The target is a glutathione-dependent peroxiredoxin from Pseudomonadota.

Its sequence: MEKRNITGGFSGAKVILFAVPGAFTPACSEKHLPGYESLHDDLIAAGADKVACLSVNDAFVMNQCARSQSIEKVMMLPDGNAEFTRKMGMLVSRESNGMGMRSWRYSMFVEDGSISKIFSESGLTDNPPGVPLKHSDAQTMLNFFRSR

The starting nanobody, numbered sequentially along the chain: EVQLVESGGGLVQPGGSLRLSCAASGVTPSNSIMGWFRQAPGKGREFVATHLLRGGSSRTNYADSVKGRFTISRDNAGNSVYLQMNSLRAEDTAVYYCLFKDRDPRDPGVIKKYWGQGTQVTVSS

Predicted complex (target, then binder):
Amino acid sequence: MEKRNITGGFSGAKVILFAVPGAFTPACSEKHLPGYESLHDDLIAAGADKVACLSVNDAFVMNQCARSQSIEKVMMLPDGNAEFTRKMGMLVSRESNGMGMRSWRYSMFVEDGSISKIFSESGLTDNPPGVPLKHSDAQTMLNFFRSR
Amino acid sequence: EVQLVESGGGLVQPGGSLRLSCAASGVTPSNSIMGWFRQAPGKGREFVATHLLRGGSSRTNYADSVKGRFTISRDNAGNSVYLQMNSLRAEDTAVYYCLFKDRDPRDPGVIKKYWGQGTQVTVSS
């Protein structure tokens, strides 16, 4: 997300943002996004104001992804032009799978527009054989809030 | 109009106990979060403990630093929250703020939050 738009929407706010390689992808649909939806209220209780899912997809795709998984609490943030993802240094090629350019898997906590913590999955590279979900999941973020 | 009234702070020796209370008025307590954050001198406001009501059930969350020593509870009506603080340490010295969070009924993705005025807890010999 562009800093001006994010700052305008996130100014004075404590935001958890997690990024997935794509809407409807297996790990996103089965684990990452459902995990943040399931723990959404716990994350809010522990100090967050918003929880958002970012993907390099247009808004139509992101909206259908949310509907198909009955997402009610997590905010979907389409980054279809990949501008935010490129500026974060998280843009990778997934061309070997016919997916074009996509976001790496990570999560972060942003306070008043400044990154306070980032959990990036290891092995950031183009065309990876797979992207694990070990550091950017919702429980890891909740543990971080509890240890602060 | 939401109002939060805190009480129960004070001066106590290490190892002692205190019980904080917070009464909320002007709230709809169902599906809401109440709890406590604290701010020590020179630090930001940090999470202590929260009590979430959701669909007739409840969940509690504790900061690691207070687990086993602090217990959060909420009255049956859900308008008041309590923090029993046992085995107090000098590091617990802070202003403790009551928190109430609820979803905006017109925009459920927006969380409205309200803070009390704070009550001082001082743990010193």
């Amino acid at each position: 997300m562009e800093k001006r738009n994010i700052t305008g929407g996130f100014s004075g706010a404590k935001v958890i943002l997690f990024a997935v390689p794509g809407a409807f992808t297996p790990a996103c649909s089965e684990k990452h996004l459902p995990g943040y939806e399931s723990l959404h209220d716990d994350l809010i209780a522990a100090g967050a104001d918003k929880v958002a899912c970012l993907s390099v997809n247009d808004a139509f795709v992101m909206n259908q992804c949310a509907r198909s998984q009955s997402i009610e609490k997590v905010m979907m943030l389409p980054d279809g032009n990949a501008e935010f993802t490129r500026k974060m240094g998280m843009l990778v090629s997934r061309e070997s799978n016919g997916m074009g350019m996509r976001s790496w898997r990570y999560s972060m906590f942003v306070e008043d527009g400044s990154i306070s913590k980032i959990f990036s999955e290891s092995g950031l590279t183009d065309n990876p054989p797979g992207v694990p979900l070990k550091h950017s999941d919702a429980q890891t973020m909740l543990n971080f809030f509890r240890s602060r | 109009e939401v109002q939060l009234v805190e009480s129960g702070g004070g001066l106590v020796q290490p190892g002692g106990s205190l019980r904080l209370s917070c009464a909320a008025s002007g709230v709809t307590p169902s599906n809401s979060i109440m709890g406590w954050f604290r701010q020590a001198p020179g630090k930001g406001r940090e999470f202590v403990a929260t009590h979430l009501l959701r669909g007739g059930s409840s969940r509690t969350n504790y900061a690691d630093s207070v687990k086993g020593r602090f217990t959060i509870s909420r009255d049956n009506a859900g308008n008041s929250v309590y923090l029993q603080m046992n085995s107090l340490r000098a590091e617990d010295t802070a202003v403790y703020y009551c928190l109430f969070k609820d979803r905006d009924p017109r925009d459920p993705g927006v969380i409205k939050k309200y803070w009390g005025q704070g009550t001082q807890v001082t743990v010193s010999s």

Every structure and outcome here comes from a computational prediction of the interface, and none is measured.

## Trial 1: positions 50 and 54

We begin in the binder's CDR2, changing threonine 50 to valine and arginine 54 to tyrosine. Thr50 rests against target Ala45, while Arg54 forms a salt bridge with target Asp41, close to the target's positive Lys73.

The pair may render the binder far less potent than the starting design. The prediction gives no reliable pose. Losing a charge partner for Asp41 is a plausible cause, though the missing threonine hydroxyl could matter too.

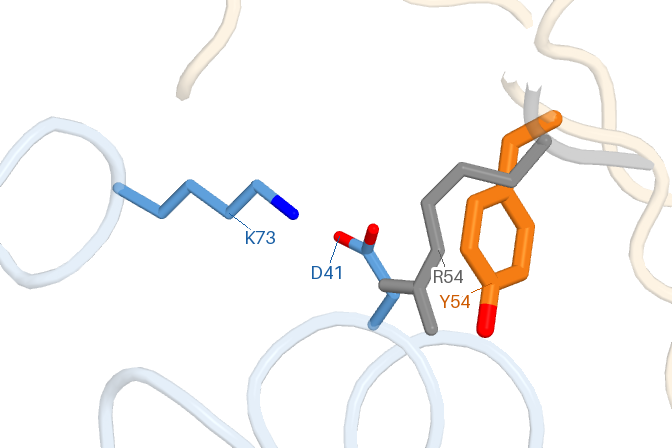
Arginine 54 to tyrosine, overlaid on the earlier pose near target Asp41 and Lys73, with the old side chain gray, the new one orange and target residues blue. In every panel, a dashed line is a polar contact in that particular model; the description keeps to bonds found in a majority of the models.

## Trial 2: positions 33 and 52

Next come isoleucine 33 to valine in CDR1 and leucine 52 to isoleucine in CDR2. Ile33 lies against target Ile44 and Ala45, and Leu52 against target Asp41.

Under these substitutions, the predicted interface becomes much weaker, with no dependable placement of the binder. One removes a carbon and the other moves a branch, so this target helix may demand a close match in shape.

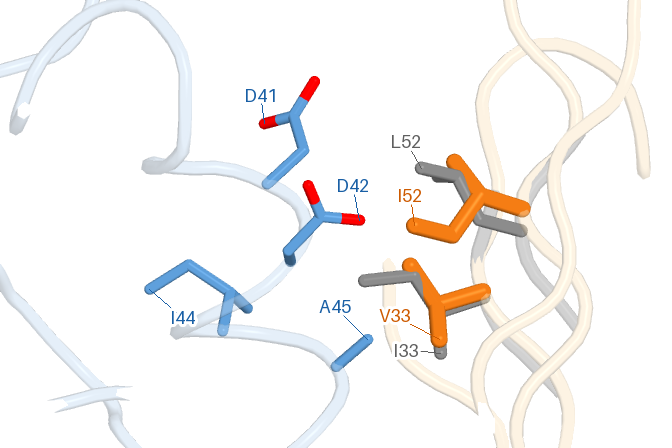
Leucine 52 to isoleucine and isoleucine 33 to valine, with target Asp41, Asp42, Ile44 and Ala45.

## Trial 3: position 113

Now we change lysine 113 to proline in CDR3. The lysine makes a salt bridge with Asp49, in a target loop.

Predicted affinity, with the best design so far as reference, decreases sharply, and no convincing complex emerges. Proline cannot pair with the aspartate, and it also constrains the backbone. Either could be responsible.

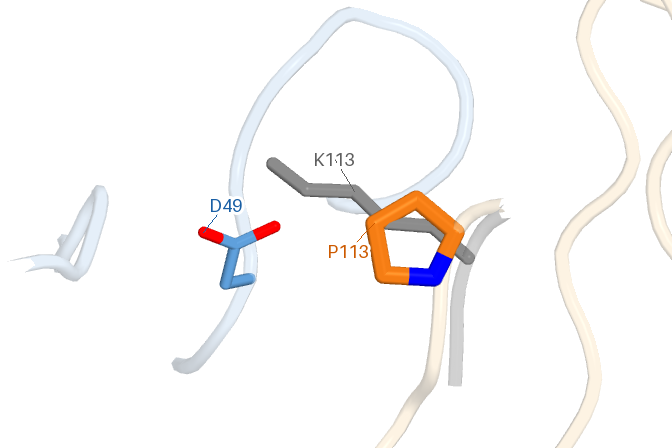
Lysine 113 to proline, with target Asp49.

## Trial 4: positions 33 and 113

Here we have isoleucine 33 to phenylalanine, at the contact with target Ile44 and Ala45, and lysine 113 to arginine, at the salt bridge with target Asp49.

My read of the prediction is probably a large loss in affinity. The binder finds no settled position. Greasiness and charge are both preserved, so the extra bulk at one or both sites is a reasonable suspect.

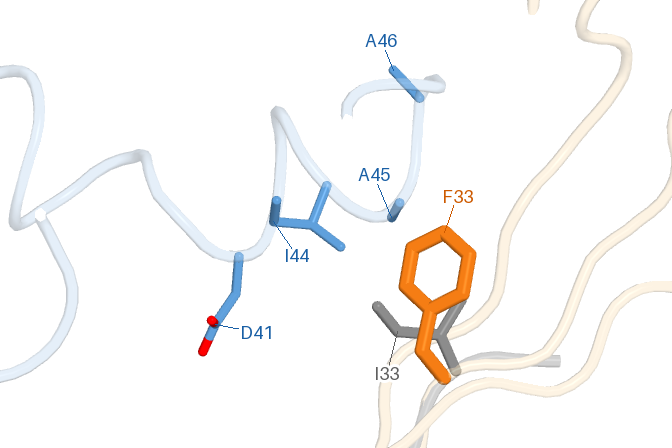
Isoleucine 33 to phenylalanine, overlaid on the earlier pose beside target Asp41, Ile44, Ala45 and Ala46.

## Trial 5: position 101

This trial changes lysine 101 to arginine in CDR3. Lys101 leans on target Ile44 and hydrogen-bonds to the backbone of target Ile44 and Ala48.

In the model, the substitution appears to impair binding severely, leaving the pose uncertain. Charge alone is evidently insufficient. Lysine's compact tip probably fits among the backbone oxygens at the end of the helix in a way that arginine's broad, flat group cannot.

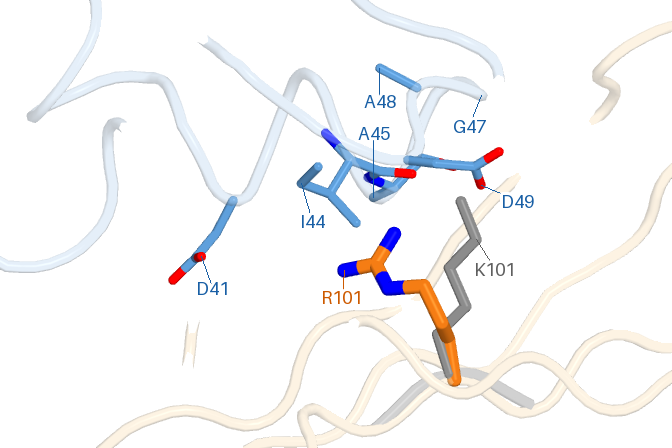
Lysine 101 to arginine, overlaid on the earlier pose near target Ile44, Ala45, Gly47, Ala48 and Asp49.

## Trial 6: positions 52 and 54

Back in CDR2, we change leucine 52 to tyrosine and arginine 54 to lysine. Both original residues meet target Asp41, the leucine by packing and the arginine through a salt bridge.

If these go ahead, the best design so far is expected to remain much the better binder. There is no trustworthy pose to inspect. The ring may crowd the helix, or lysine may lack the reach for Asp41.

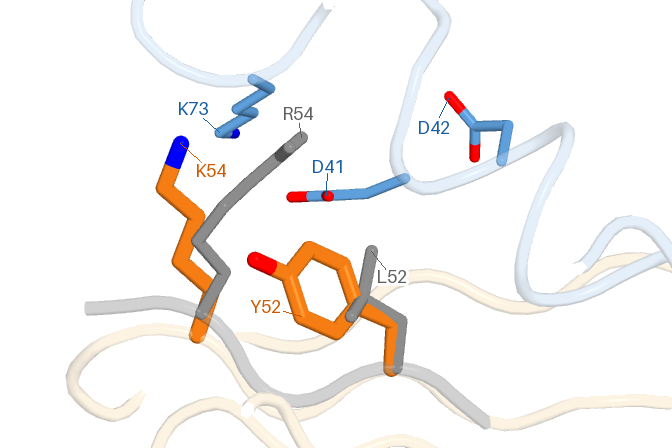
Leucine 52 to tyrosine and arginine 54 to lysine, overlaid on the earlier pose near target Asp41, Asp42 and Lys73.

## Trial 7: positions 102 and 105

Take aspartate 102 to serine and proline 105 to arginine, both in CDR3. Neither original residue touches the target consistently.

The pair may render the binder more potent, and we carry both forward. The new residues make no lasting contact either. In the binder's framework, Phe47 stops packing against target Arg146, and Lys67 is no longer close to that like charge. The contacts do not clearly explain the gain. Added positive charge might suit this aspartate-rich site, or the loop might settle differently.

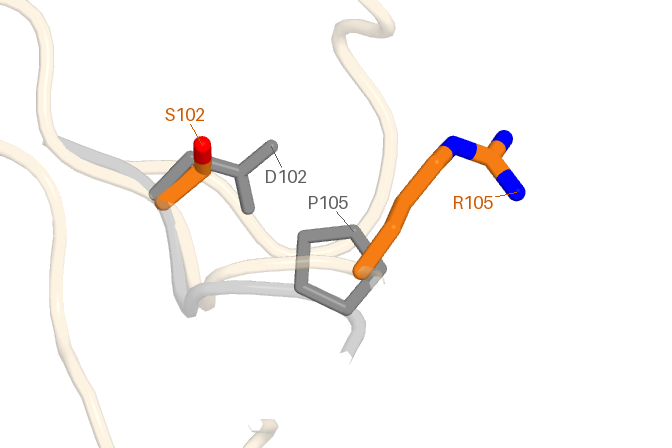
Aspartate 102 to serine and proline 105 to arginine, with no target residue near enough to draw.

## Trial 8: position 103

Staying in CDR3, we change arginine 103 to tyrosine. The arginine only grazes target His40, Asp41 and Lys73.

Under this substitution, the predicted interface becomes stronger, so the tyrosine is kept. Tyr103 hydrogen-bonds to target Asp41, and binder Arg54 now packs against that aspartate too. Binder Thr50 gains a hydrogen bond to the backbone of target Ala45, and binder Lys101 a salt bridge with target Asp49. A rigid ring with a hydroxyl probably helps seat the binder without bringing positive charge near target Lys73.

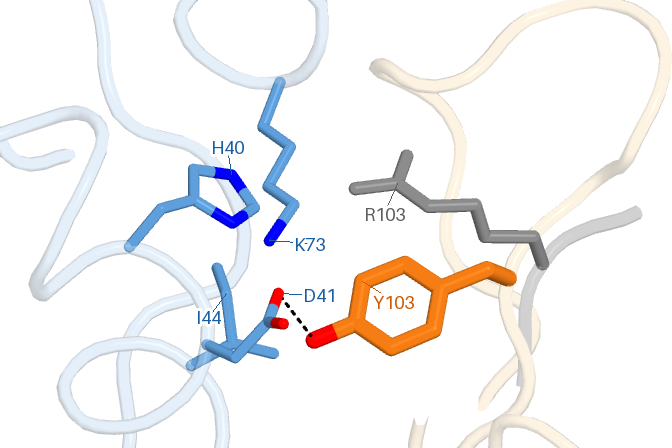
Arginine 103 to tyrosine, with target His40, Asp41, Ile44 and Lys73.

## Trial 9: positions 103 and 111

Two CDR3 substitutions follow, tyrosine 103 to arginine and isoleucine 111 to valine. Tyr103 hydrogen-bonds to target Asp41, and Ile111 sits against target Ile44.

Predicted affinity falls steeply relative to the best design so far. Yet Arg103 engages the target, with a hydrogen bond to His40, a salt bridge to Asp41 and packing against Lys73, and Val111 still reaches Ile44. However, binder Arg54 loses its packing on target Asp41, and binder Lys101 its bridge to target Asp49. Given trial 8, removing tyrosine probably explains some of the loss, and the shorter valine may add to it.

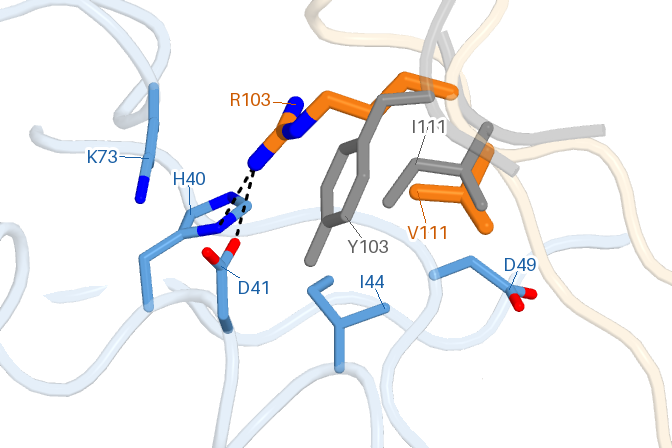
Tyrosine 103 to arginine and isoleucine 111 to valine, with target His40, Asp41, Ile44, Asp49 and Lys73.

## Trial 10: positions 109 and 112

Now consider glycine 109 to glutamine and lysine 112 to tyrosine, again in CDR3. Gly109 just brushes target Lys50, and Lys112 has no regular partner on the target.

I read this prediction as a probable gain in affinity, and both substitutions join the best design so far. Gln109 hydrogen-bonds to the backbone of target Glu72 and Val74 and lies against target Lys73 and Met75. Binder Tyr103 also gains packing on target His40, while Tyr112 makes no consistent contact. An amide suits exposed backbone, making glutamine the likelier contributor, although it is not tested alone.

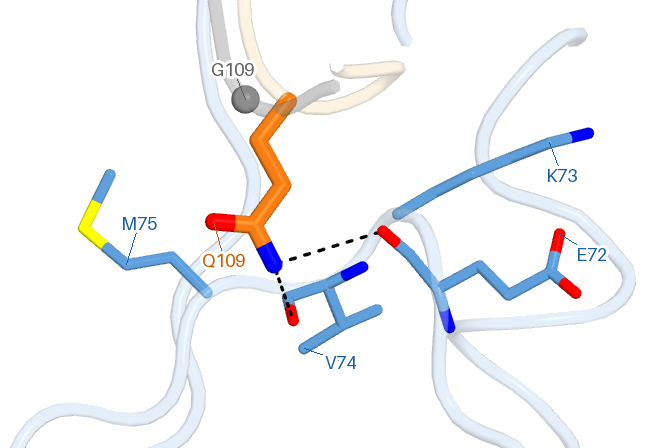
Glycine 109 to glutamine, with target Glu72, Lys73, Val74 and Met75.

## Trial 11: positions 52 and 101

We change leucine 52 to glutamine and lysine 101 to tyrosine. Leu52 rests on target Asp41. Lys101 packs against target Ile44, bonds to the backbone of target Ile44 and Ala48, and pairs with target Asp49.

These substitutions appear to impair predicted binding badly, and no reliable pose is found. Tyrosine is unlikely to replace lysine's network of bonds, and a polar residue at 52 may pack less well.

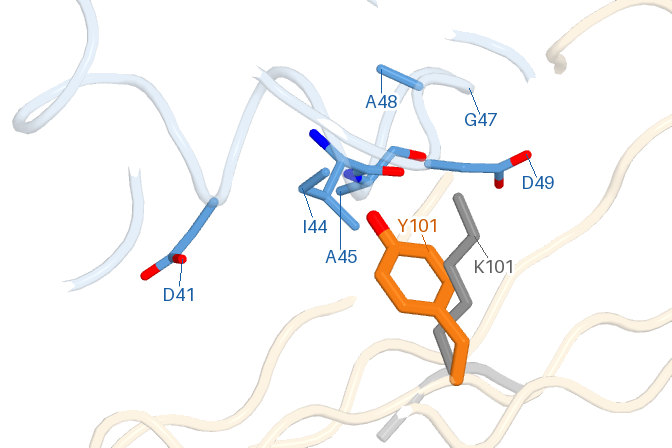
Lysine 101 to tyrosine, overlaid on the earlier pose near target Ile44, Ala45, Gly47, Ala48 and Asp49.

## Trial 12: positions 54 and 103

Next are arginine 54 to threonine and tyrosine 103 to serine. Arg54 bridges to target Asp41, while Tyr103 hydrogen-bonds to it and packs against both it and target His40.

With these in place, the best design so far is predicted to be the better binder by a wide margin. The pose shifts, Thr54 has no stable contact, and Ser103 only skims target Asp41 and Lys73. New contacts appear, including binder Arg105 against target Glu72, but binder Thr50 and Lys101 lose their bonds to the backbone of target Ala45 and Ile44, respectively. The short side chains probably cannot hold Asp41, letting the binder slide.

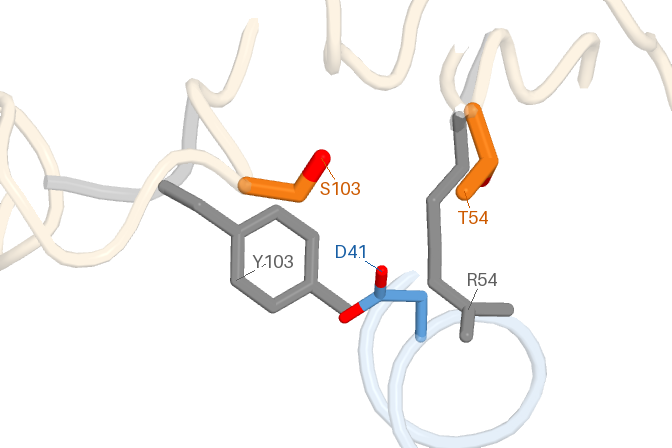
Tyrosine 103 to serine and arginine 54 to threonine near target Asp41, with the old binder overlaid on the new pose.

## Trial 13: positions 33 and 103

This trial combines isoleucine 33 to phenylalanine with tyrosine 103 to leucine. Ile33 covers target Ile44 and Ala45, and Tyr103 meets target His40 and Asp41.

Together they may render the binder much less potent, and the model cannot place it with confidence. Leucine has no hydroxyl to offer Asp41. Phe33 also features in the loss in trial 4, so crowding is plausible, though neither trial isolates it.

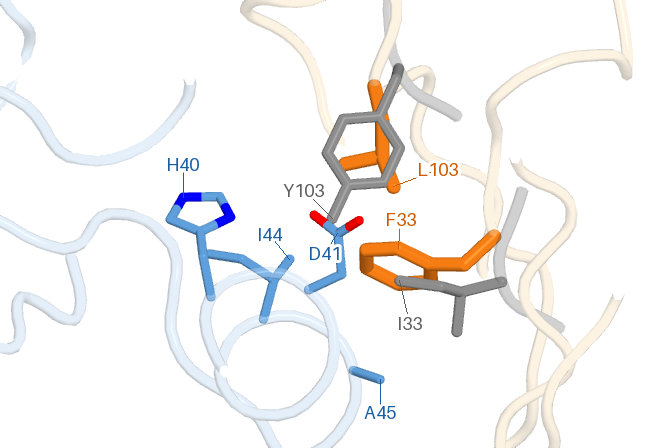
Isoleucine 33 to phenylalanine and tyrosine 103 to leucine, with target His40, Asp41, Ile44 and Ala45.

## Trial 14: positions 54 and 113

Here we change arginine 54 to phenylalanine and lysine 113 to arginine. The originals form salt bridges with target Asp41 and Asp49, respectively.

Under this pair, the modelled interface becomes far weaker, and the binder adopts a different pose. Phe54 finds no steady partner, while Arg113 ends up grazing target Pro129 and Gly130. The two bridges probably help set the binder's orientation.

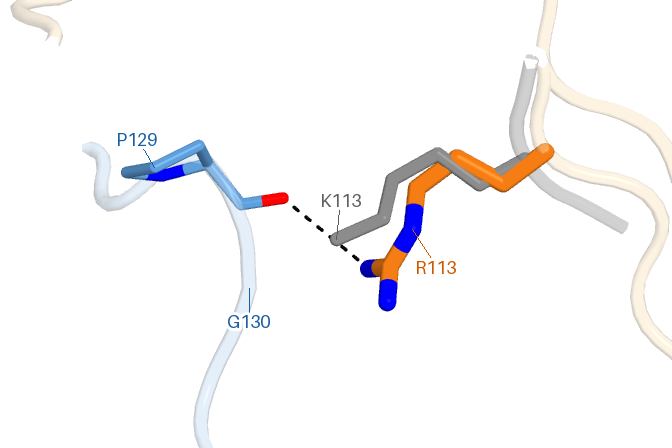
Lysine 113 to arginine near target Pro129 and Gly130, with the old binder overlaid on the new pose.

## Trial 15: positions 59 and 101

Now we have arginine 59 to glutamine in CDR2 and lysine 101 to tyrosine. Arg59 packs against target Asp42 and forms a salt bridge with it. Lys101 engages target Ile44, Ala48 and Asp49.

Computed affinity drops heavily against the best design so far, with no credible pose. Two charge pairs are removed at once. Tyr101 is shared with trial 11 and may be enough to cause the loss, so the importance of Arg59 remains open.

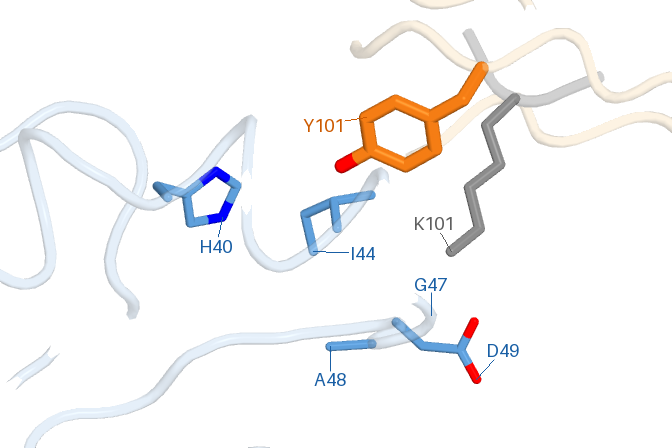
Lysine 101 to tyrosine, with target His40, Ile44, Gly47, Ala48 and Asp49.

## Trial 16: position 33

We change isoleucine 33 to alanine, on its own. The isoleucine nestles against target Ile44 and Ala45.

My reading of the model is a probable loss in affinity, plain but milder than the others we have seen. Ala33 scarcely reaches target Ala45. Elsewhere, binder Thr50 loses its bond to the backbone of target Ala45, binder Arg59 its packing on target Asp42, and binder Lys101 its bridge to target Asp49. This suggests that isoleucine's hydrophobic fit also steadies the polar contacts around it.

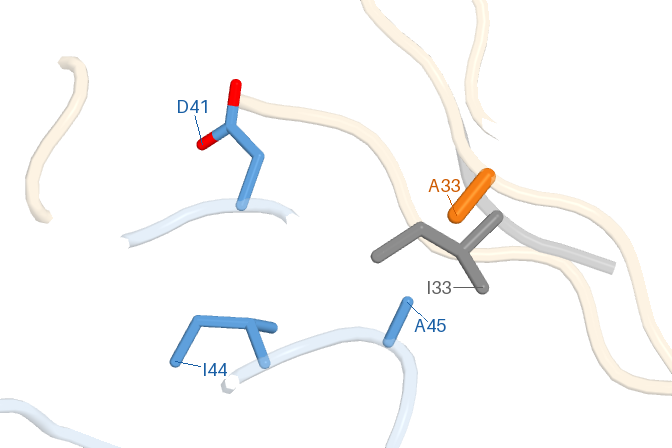
Isoleucine 33 to alanine, with target Asp41, Ile44 and Ala45.

## Trial 17: positions 50 and 54

In CDR2, we change threonine 50 to leucine and arginine 54 to asparagine. Thr50 touches target Ala45 and hydrogen-bonds to its backbone, and Arg54 bridges to target Asp41.

In the prediction, the pair appears to impair binding greatly, and the pose is unresolved. Leucine adds bulk and lacks the hydroxyl, while asparagine is short and neutral. As in trial 1, either position could be responsible.

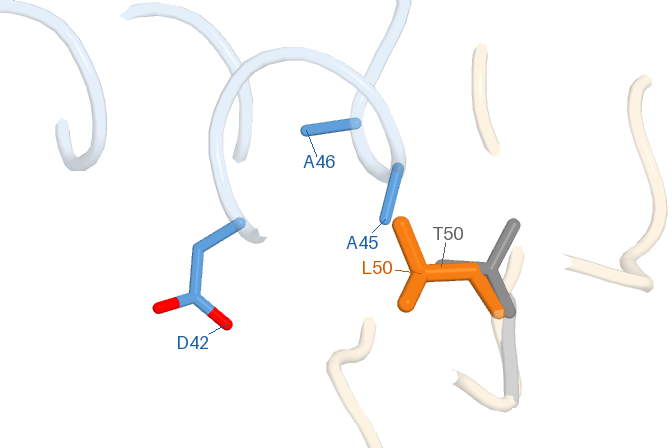
Threonine 50 to leucine, overlaid on the earlier pose near target Asp42, Ala45 and Ala46.

## What this target wants

The best design overall comes from trial 10 and carries Ser102, Tyr103, Arg105, Gln109 and Tyr112, all in CDR3. It is predicted to bind far better than the start, with a confidently modelled interface.

Its sequence: EVQLVESGGGLVQPGGSLRLSCAASGVTPSNSIMGWFRQAPGKGREFVATHLLRGGSSRTNYADSVKGRFTISRDNAGNSVYLQMNSLRAEDTAVYYCLFKSYDRRDPQVIYKYWGQGTQVTVSS

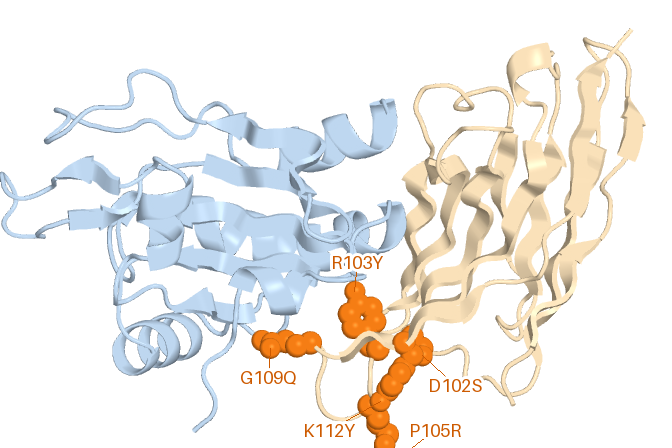
The final complex, with the target pale blue, the binder pale orange and side chains that differ from the start as orange spheres.

The predictions favor a close-fitting hydrophobic center on target Ile44 and Ala45, supplied by binder Ile33, Thr50 and Ile111, with Thr50 also bonding to the backbone and Leu52 alongside. Around it, they favor positive side chains facing the target's aspartates: Arg54 for Asp41, Arg59 for Asp42, and Lys101 and Lys113 for Asp49. The binder's framework residues Phe37, Phe47, Asn61 and Asp64 add contacts around target Asp42, Ala46, Gly47 and Arg146, but go untested.

The predicted gains come in CDR3, at positions that initially make little or no contact. Tyrosine at binder position 103 suits target His40 and Asp41, and glutamine at 109 appears to suit the target backbone at Glu72 and Val74.

The predictions argue against disturbing the established contacts, most directly by putting alanine at binder position 33, arginine at 101 or proline at 113. Every variant altering binder position 50, 52 or 54 also fares poorly, though always with a second substitution. On this surface, matching charge or greasiness seems insufficient unless the side chain's length and shape also fit.